# Mutating an antibody Fv against a HicB family antitoxin

The target was a bacterial HicB family antitoxin from a type II toxin-antitoxin system.

Target sequence: MNKVPQLTAVIEREGDSYVSTCQELDIVSQGDTVEGARENLVEAVEGFLEVASQSEIRRRLKKET

Starting Fv, numbered sequentially along each chain: VH: EVQLVQSGAEVKKPGASVKVSCKASGYTSTRYQIHWVRQAPGQGLEWIGGIDLKNGKTFYRRKFQGRVTMTADTSTSTVYMELSSLRSEDTAVYYCARVVYGTHPIILYWGQGTLVTVSS VL: DVQVTQSPSSLSASVGDRVTITCRSSQSVRDLYGRYPLSWYLHKPGKAPQLLIYEASSRASGVPDRFSGSGSGTDFTLTISSLQPEDFATYYCQQYDDYVFTFGQGTKVEIK

The predicted pose of the binder on its target:
Amino acid sequence: MNKVPQLTAVIEREGDSYVSTCQELDIVSQGDTVEGARENLVEAVEGFLEVASQSEIRRRLKKET
Amino acid sequence: EVQLVQSGAEVKKPGASVKVSCKASGYTSTRYQIHWVRQAPGQGLEWIGGIDLKNGKTFYRRKFQGRVTMTADTSTSTVYMELSSLRSEDTAVYYCARVVYGTHPIILYWGQGTLVTVSS
Amino acid sequence: DVQVTQSPSSLSASVGDRVTITCRSSQSVRDLYGRYPLSWYLHKPGKAPQLLIYEASSRASGVPDRFSGSGSGTDFTLTISSLQPEDFATYYCQQYDDYVFTFGQGTKVEIK
């Protein structure tokens, strides 16, 4: 759908692991490597988009505007 | 649409094993987990365990450790749960379910259920 | 393991009533972002369970807005603001913690 904006991944080192964040949707994941943290974040975003109502998705996206 | 289709009902004797299949369709990713939950007559839902299709890692509720084996065939998108040393209290409807991930695992899609009856 | 206790075990109500079901976890569990990994399900005989609420208070897609979840710490509530005939079912809360899913004992809601 042309209504979904570009989503960003912010990856930061946290001790022995990496924390990955999609701030637009308030989703956080982690991994043992940068690539793993990114892939886990993609999986988490995909799962959220499957479960969440359209109104919840819009609410989170408005928060980032 | 995501669909989980399970194998048909089974009747078993005590001491036997049962293997229930769960075929997944309607999605494009193998980044998911399939979990199993059962409901005995007159009882609530009971989580049995799950398998991560990404890496084959299994998670078994302690009660079932040693009696349950979960396997996956990613080429057919099919997961199997085998329960051995069956007892009458294992009579239940067994559901497979797809777990999706947000910030934590969420059970979203469920199969139609498979009745397993254990009787003499 | 986290224990989950649900109450009441059953209730009877009329169409239009406000219904409240409670769920208590033996310990407080938060995910990485500080959310509560607690879900609510509706289960009718002969049907697969249906997800209603995830993250304690978020409605799943397609769930009517008469269903709401609330709570924090160890105490959580499912509320049906105006009970409908199709809401006759058994409701389960479910706690997730460290690869383990734990269901409450269930609450059977009977429509008068």

All structures, and all verdicts on whether binding rose, fell or held steady, came from computation rather than measurement.

## Trial 1: VH Y101M and VL L32I

VH Y101M with VL L32I left the predicted stability of the complex about unchanged, so the starting design remained the reference. VH M101 still packed against target E43, while its backbone hydrogen bond moved from target F48 to A44. VL L32 had covered target V28, S29 and Q30, whereas isoleucine reached only Q30.

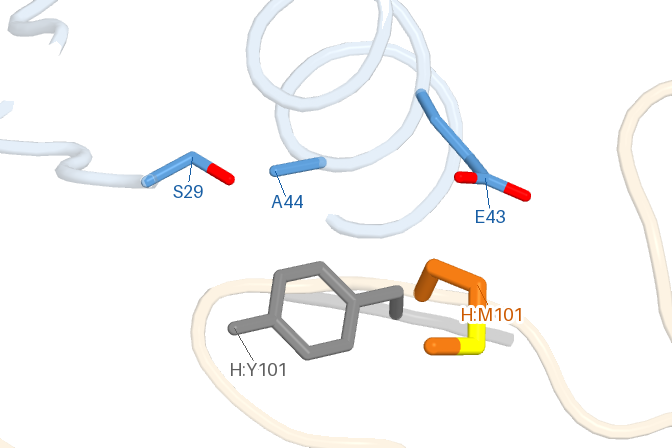
VH Y101M near target S29, E43 and A44, with the old side chain gray, the new one orange and target residues blue. Here and below, any dashes link polar atoms that lie close in one sampled model; the text goes by what most predictions agree on, which may be fewer bonds.

## Trial 2: VL Y33H and VL D98G

The VL Y33H and D98G variant was predicted to bind better and became the reference. In CDR-L1, histidine kept the tyrosine's packing against target D26 and V28 but lost its hydrogen bond to D26. VH T103 shifted from target I27 to V28, bonding to its backbone. VL position 98 made no lasting contact before or after, and neither mutation could be credited alone.

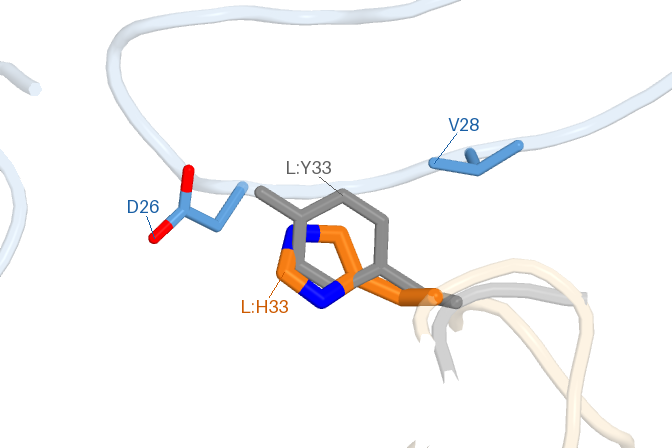
VL Y33H beside target D26 and V28.

## Trial 3: VH T103H and VL A60F

With VH T103H and VL A60F, predicted binding fell far below the reference, and the pair was dropped. VH T103 had held target V28, while VL A60 had only grazed target V51. The variant could not be placed reliably, so crowding by the larger rings was only a possible explanation.

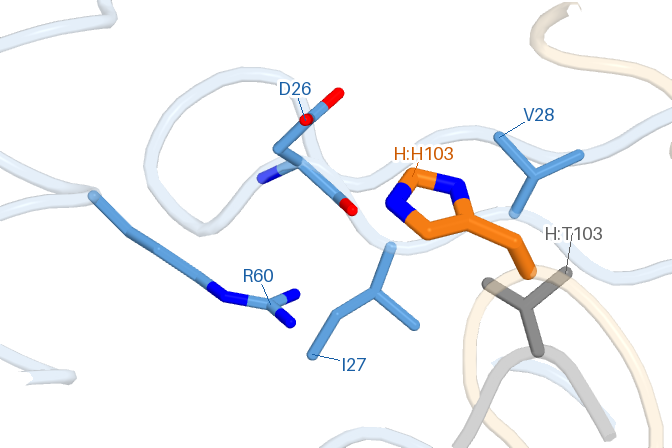
VH T103H with target D26, I27, V28 and R60.

## Trial 4: VH L108R and VL H33K

VH L108R with VL H33K destabilized the modelled complex and was discarded. VH L108 had rested against target E50 and V51, and VL H33 against target D26 and V28. Long, charged side chains may have suited these valines poorly despite the neighbouring acids, but no dependable structure emerged to show this.

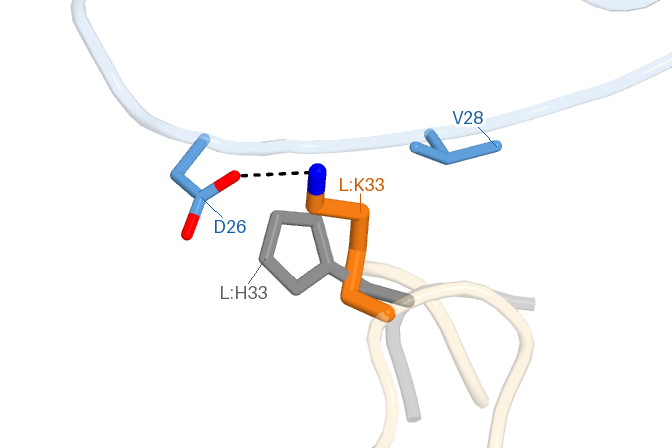
VL H33K with target D26 and V28.

## Trial 5: VH G102F and VL H33Y

The variant with VH G102F and VL H33Y brought no clear predicted gain or loss and was not kept. In CDR-H3, phenylalanine packed against target I27, A44 and F48, where glycine had made little contact. VL Y33 bonded to the target V28 backbone, but VH T103 and VL L32 lost their hold on that valine, perhaps offsetting the new packing.

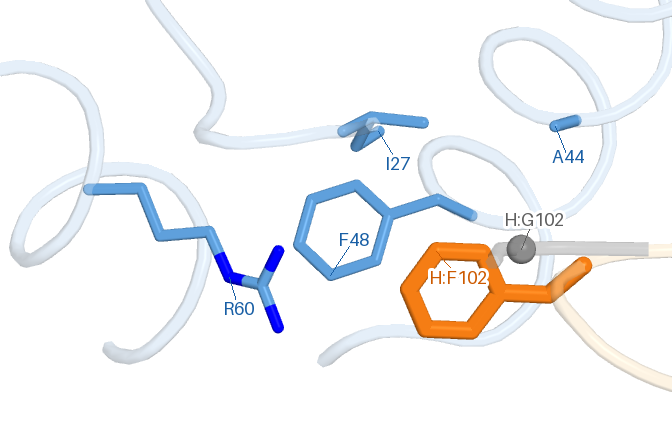
VH G102F among target I27, A44, F48 and R60.

## Trial 6: VL Y54F

With VL Y54F, the binder outperformed the reference in prediction and replaced it. This framework residue kept its packing against target V51 and A52 and added F48, suggesting that the nonpolar patch preferred a ring without a hydroxyl. VL S58 also gained hydrogen bonds to target E56 and R60, although VH T103 and VL R35 lost theirs to the target backbone.

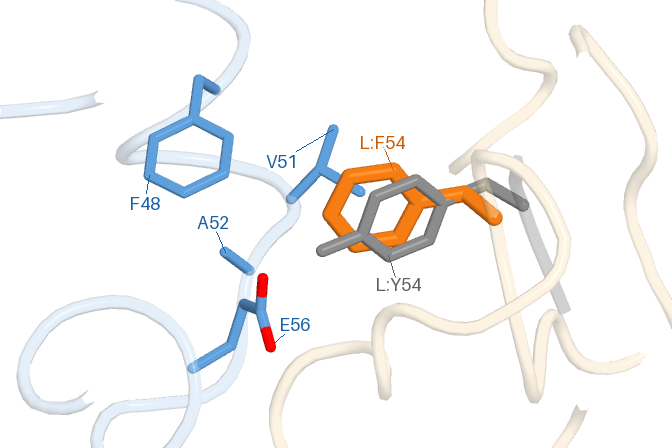
VL Y54F with target F48, V51, A52 and E56.

## Trial 7: VH R98H and VH Y109N

VH R98H with Y109N left computed stability much the same, and the reference stood. The arginine had formed a salt bridge, and the tyrosine a hydrogen bond, with target E50, which their replacements merely brushed. Either those interactions contributed little, or a restored bond from VH T103 to the target V28 backbone compensated.

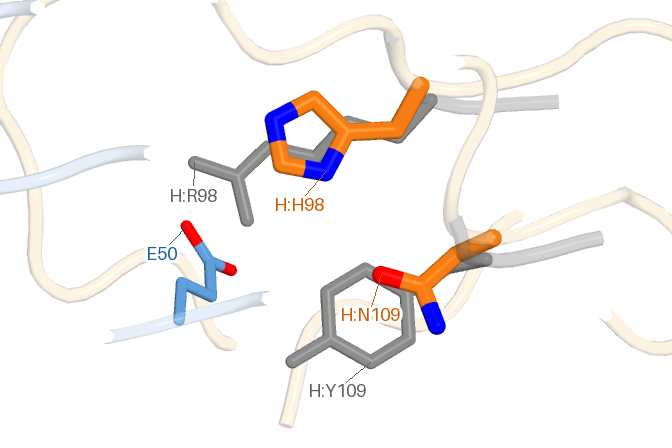
VH R98H and Y109N around target E50.

## Trial 8: VL H33Y and VL S58N

The VL H33Y and S58N variant was predicted to bind far worse and was dropped. VL H33, which in this reference hydrogen-bonded to target D26, gave way to a tyrosine touching only V28. VL N58 still lay against target E56 but lacked the serine's bonds to E56 and R60, and VH R31 lost its salt bridge to target E43. Since VL H33Y had been tolerated in trial 5, suspicion fell on the asparagine, though it was not tested alone.

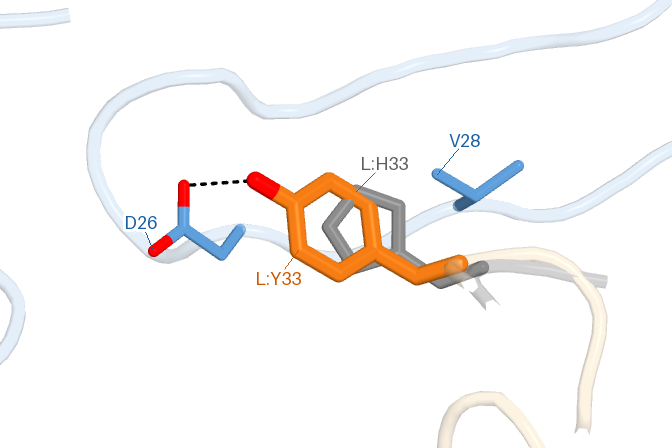
VL H33Y beside target D26 and V28.

## Trial 9: VL E55G and VL R59S

With VL E55G and R59S, the binder was predicted to perform like the reference, which was retained. Glycine gave up the salt bridge to target R60. Serine traded a hydrogen bond to target S55 for one to S53 and preserved the backbone bonding to S53, which needs no particular side chain.

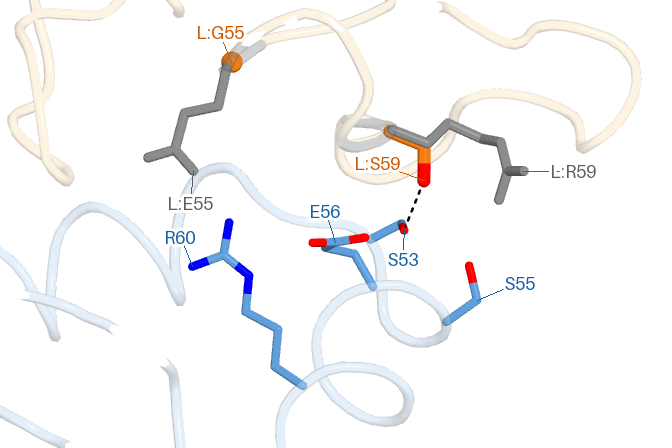
VL E55G and R59S with target S53, S55, E56 and R60.

## Trial 10: VH L108Q and VL R59K

VH L108Q with VL R59K made little difference to modelled stability and was not carried forward. Glutamine packed against target E50 and V51 as leucine had, and lysine kept the backbone bonding to target S53 while losing S55. VH Y109 left target E50, and VH T103 regained its bond to target V28.

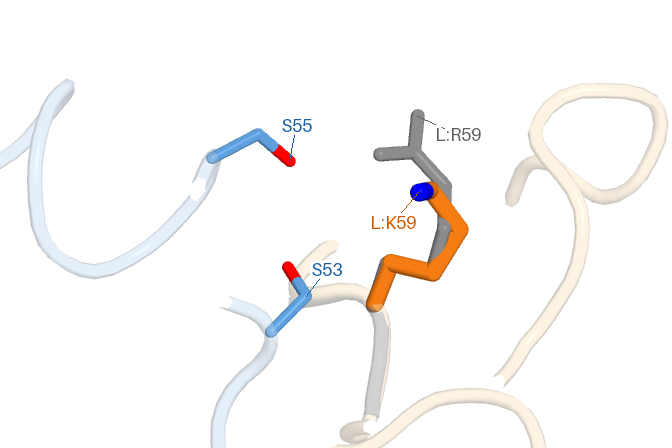
VL R59K near target S53 and S55.

## Trial 11: VH T30K and VH G102A

The VH T30K and G102A variant had better predicted binding and became the reference. VH G102 had scarcely reached target A44, whereas alanine packed against target F48, and VH V100 gained contact with target E50. VH position 30 had no persistent contact in either form, making the added methyl group the likelier, though unproven, cause.

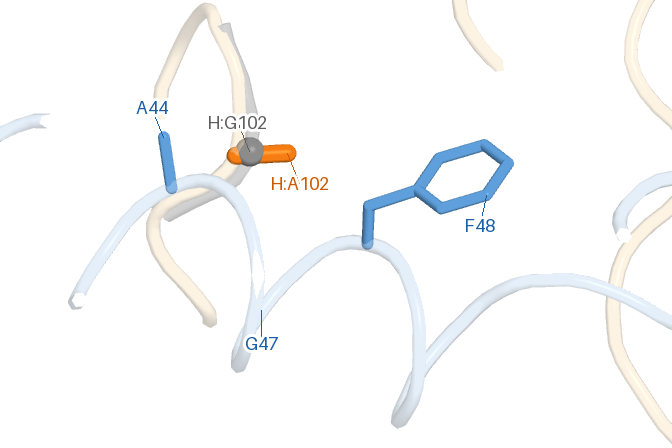
VH G102A with target A44, G47 and F48.

## Trial 12: VH Y109M and VL H33Q

With VH Y109M and VL H33Q, the binder fell short of the reference in prediction and was set aside. Methionine lost the tyrosine's hydrogen bond and packing with target E50. Glutamine added bonds to the backbone of target D26 and V28, but VH V100 parted from target E50 and VL S58 from target R60. The new hydrogen bonds apparently did not repay these losses.

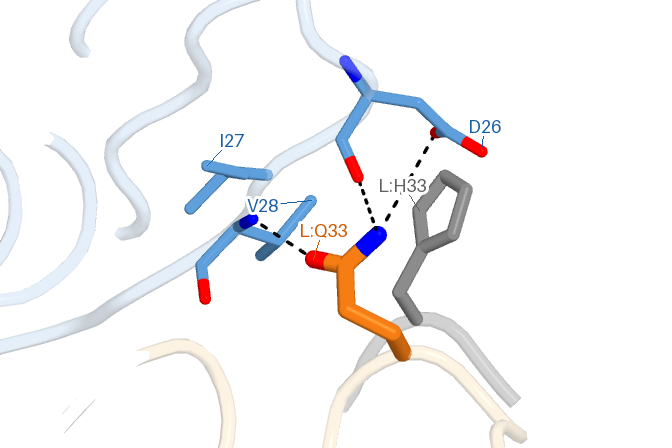
VL H33Q along target D26, I27 and V28.

## Trial 13: VH Y101F and VL F54Y

VH Y101F with VL F54Y greatly destabilized the predicted complex and was rejected. Either ring at VH position 101 packed against target E43, but VL Y54 lost contact with target F48, pointing to the restored hydroxyl as a likely cause. The VH R31 salt bridge to target E43 and the VH Y109 bond to target E50 also disappeared.

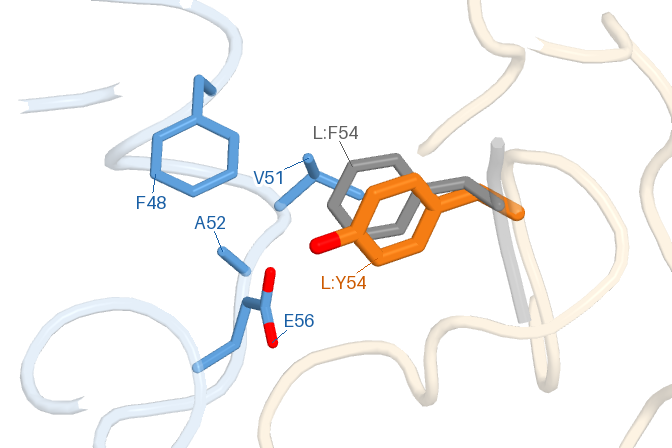
VL F54Y with target F48, V51, A52 and E56.

## Trial 14: VL L32I and VL R35K

The VL L32I and R35K variant was computed to bind better and became the reference. Lysine kept the salt bridge to target D26 without the arginine's closeness to target R59 and R60, plausibly easing repulsion between positive charges. Isoleucine surrendered most of the leucine's packing along target V28 to Q30. It had brought no gain as part of trial 1, which favored the lysine as the explanation without isolating it.

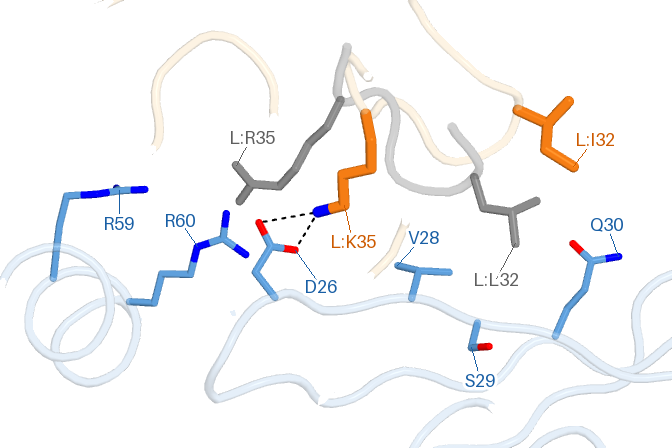
VL L32I and R35K with target D26, V28, S29, Q30, R59 and R60.

## Trial 15: VL F54Y

With VL F54Y alone, predicted binding dropped far below the reference, so phenylalanine stayed. Tyrosine still met target V51 and A52 but missed F48, while VL S58 lost target E56 and VH Y109 lost its bond to target E50. A single hydroxyl thus appeared to unsettle contacts on both antibody chains.

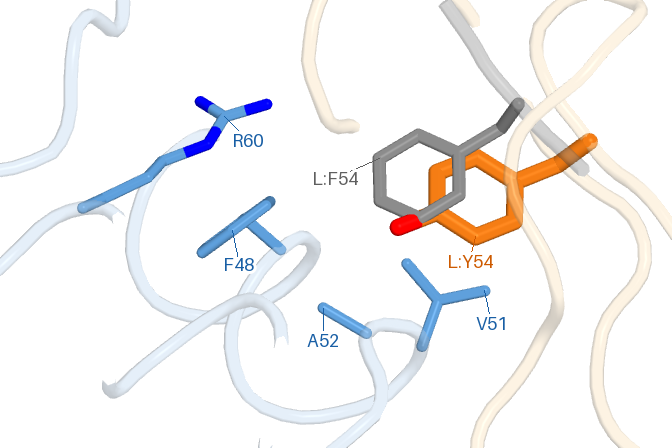
VL F54Y near target F48, V51, A52 and R60.

## Trial 16: VL K35R and VL F54Y

VL K35R with F54Y sharply destabilized the modelled complex, and neither was kept. Arginine added a bond to the target D26 backbone but again lay near the positive target R60. Tyrosine again missed target F48, and the losses at target E50 and E56 recurred. Extra bonding to target D26 evidently could not make up the difference.

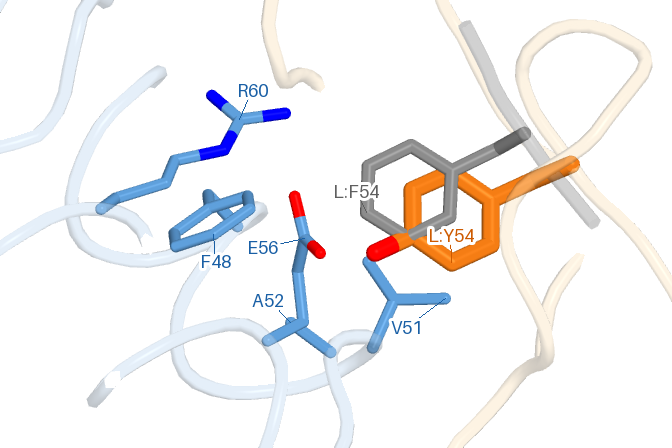
VL F54Y among target F48, V51, A52, E56 and R60.

## Trial 17: VL E55D and VL S61N

The VL E55D and S61N variant showed about equal predicted binding, leaving the reference in place. The shorter aspartate still formed a salt bridge with target R60. Asparagine preserved the backbone hydrogen bond to target V51, consistent with a contact that depended little on the side chain.

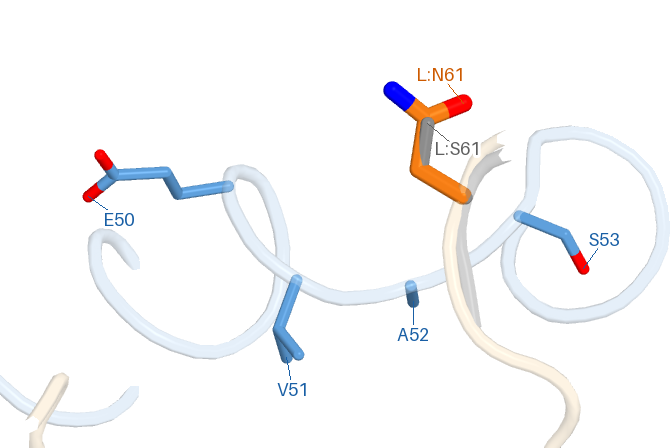
VL S61N with target E50, V51, A52 and S53.

## Trial 18: VL E55Y

With VL E55Y, the binder was predicted to perform far worse than the reference and was discarded. Tyrosine exchanged the salt bridge with target R60 for packing against target F48. Glycine had lost that bridge without evident cost in trial 9, so the likelier problem was a bulky ring intruding on a surface already used by VL F54 and VH A102.

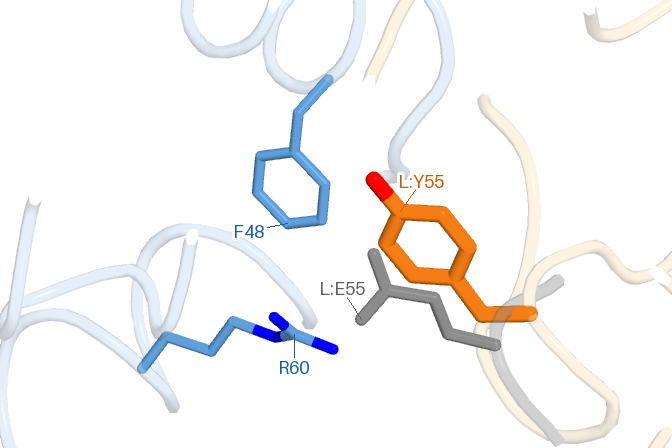
VL E55Y with target F48 and R60.

## The final design

The best design came from trial 14 and was predicted to bind far better than the start. It carried VH T30K and G102A, with VL L32I, Y33H, R35K, Y54F and D98G.

Final Fv: VH: EVQLVQSGAEVKKPGASVKVSCKASGYTSKRYQIHWVRQAPGQGLEWIGGIDLKNGKTFYRRKFQGRVTMTADTSTSTVYMELSSLRSEDTAVYYCARVVYATHPIILYWGQGTLVTVSS VL: DVQVTQSPSSLSASVGDRVTITCRSSQSVRDIHGKYPLSWYLHKPGKAPQLLIFEASSRASGVPDRFSGSGSGTDFTLTISSLQPEDFATYYCQQYDGYVFTFGQGTKVEIK

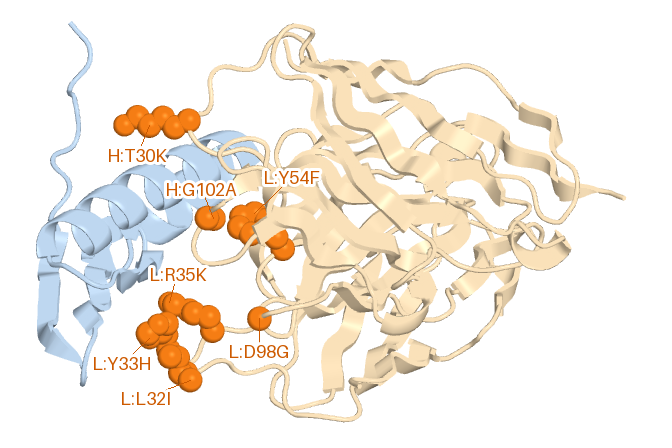
The final complex, with the target pale blue, the binder pale orange and side chains that differ from the start as orange spheres.

## What the predictions favored

The clearest preference was for nonpolar packing on target F48, V51 and A52, above all by phenylalanine at VL position 54, the only gain traced to a single mutation. VH A102, I106 and L108 shared this surface. Along target D26 to Q30, the favored design used histidine at VL position 33, lysine at VL position 35 and threonine at VH position 103.

Polar contacts surrounded this packing. The small hydroxyl side chain of VL S58 bonded to target E56 and R60, and either acid at VL position 55 paired with target R60. VH R98 and Y109 engaged target E50, though they could be replaced together at little predicted cost. VL positions 59 and 61 bonded mainly through their backbones and tolerated the substitutions tried.

The predictions argued most firmly against tyrosine at VL position 54 or 55. Paired mutations cautioned, less certainly, against arginine at VL position 35, larger residues at VH position 103 or VL positions 58 and 60, and positive charges at VH position 108 or VL position 33.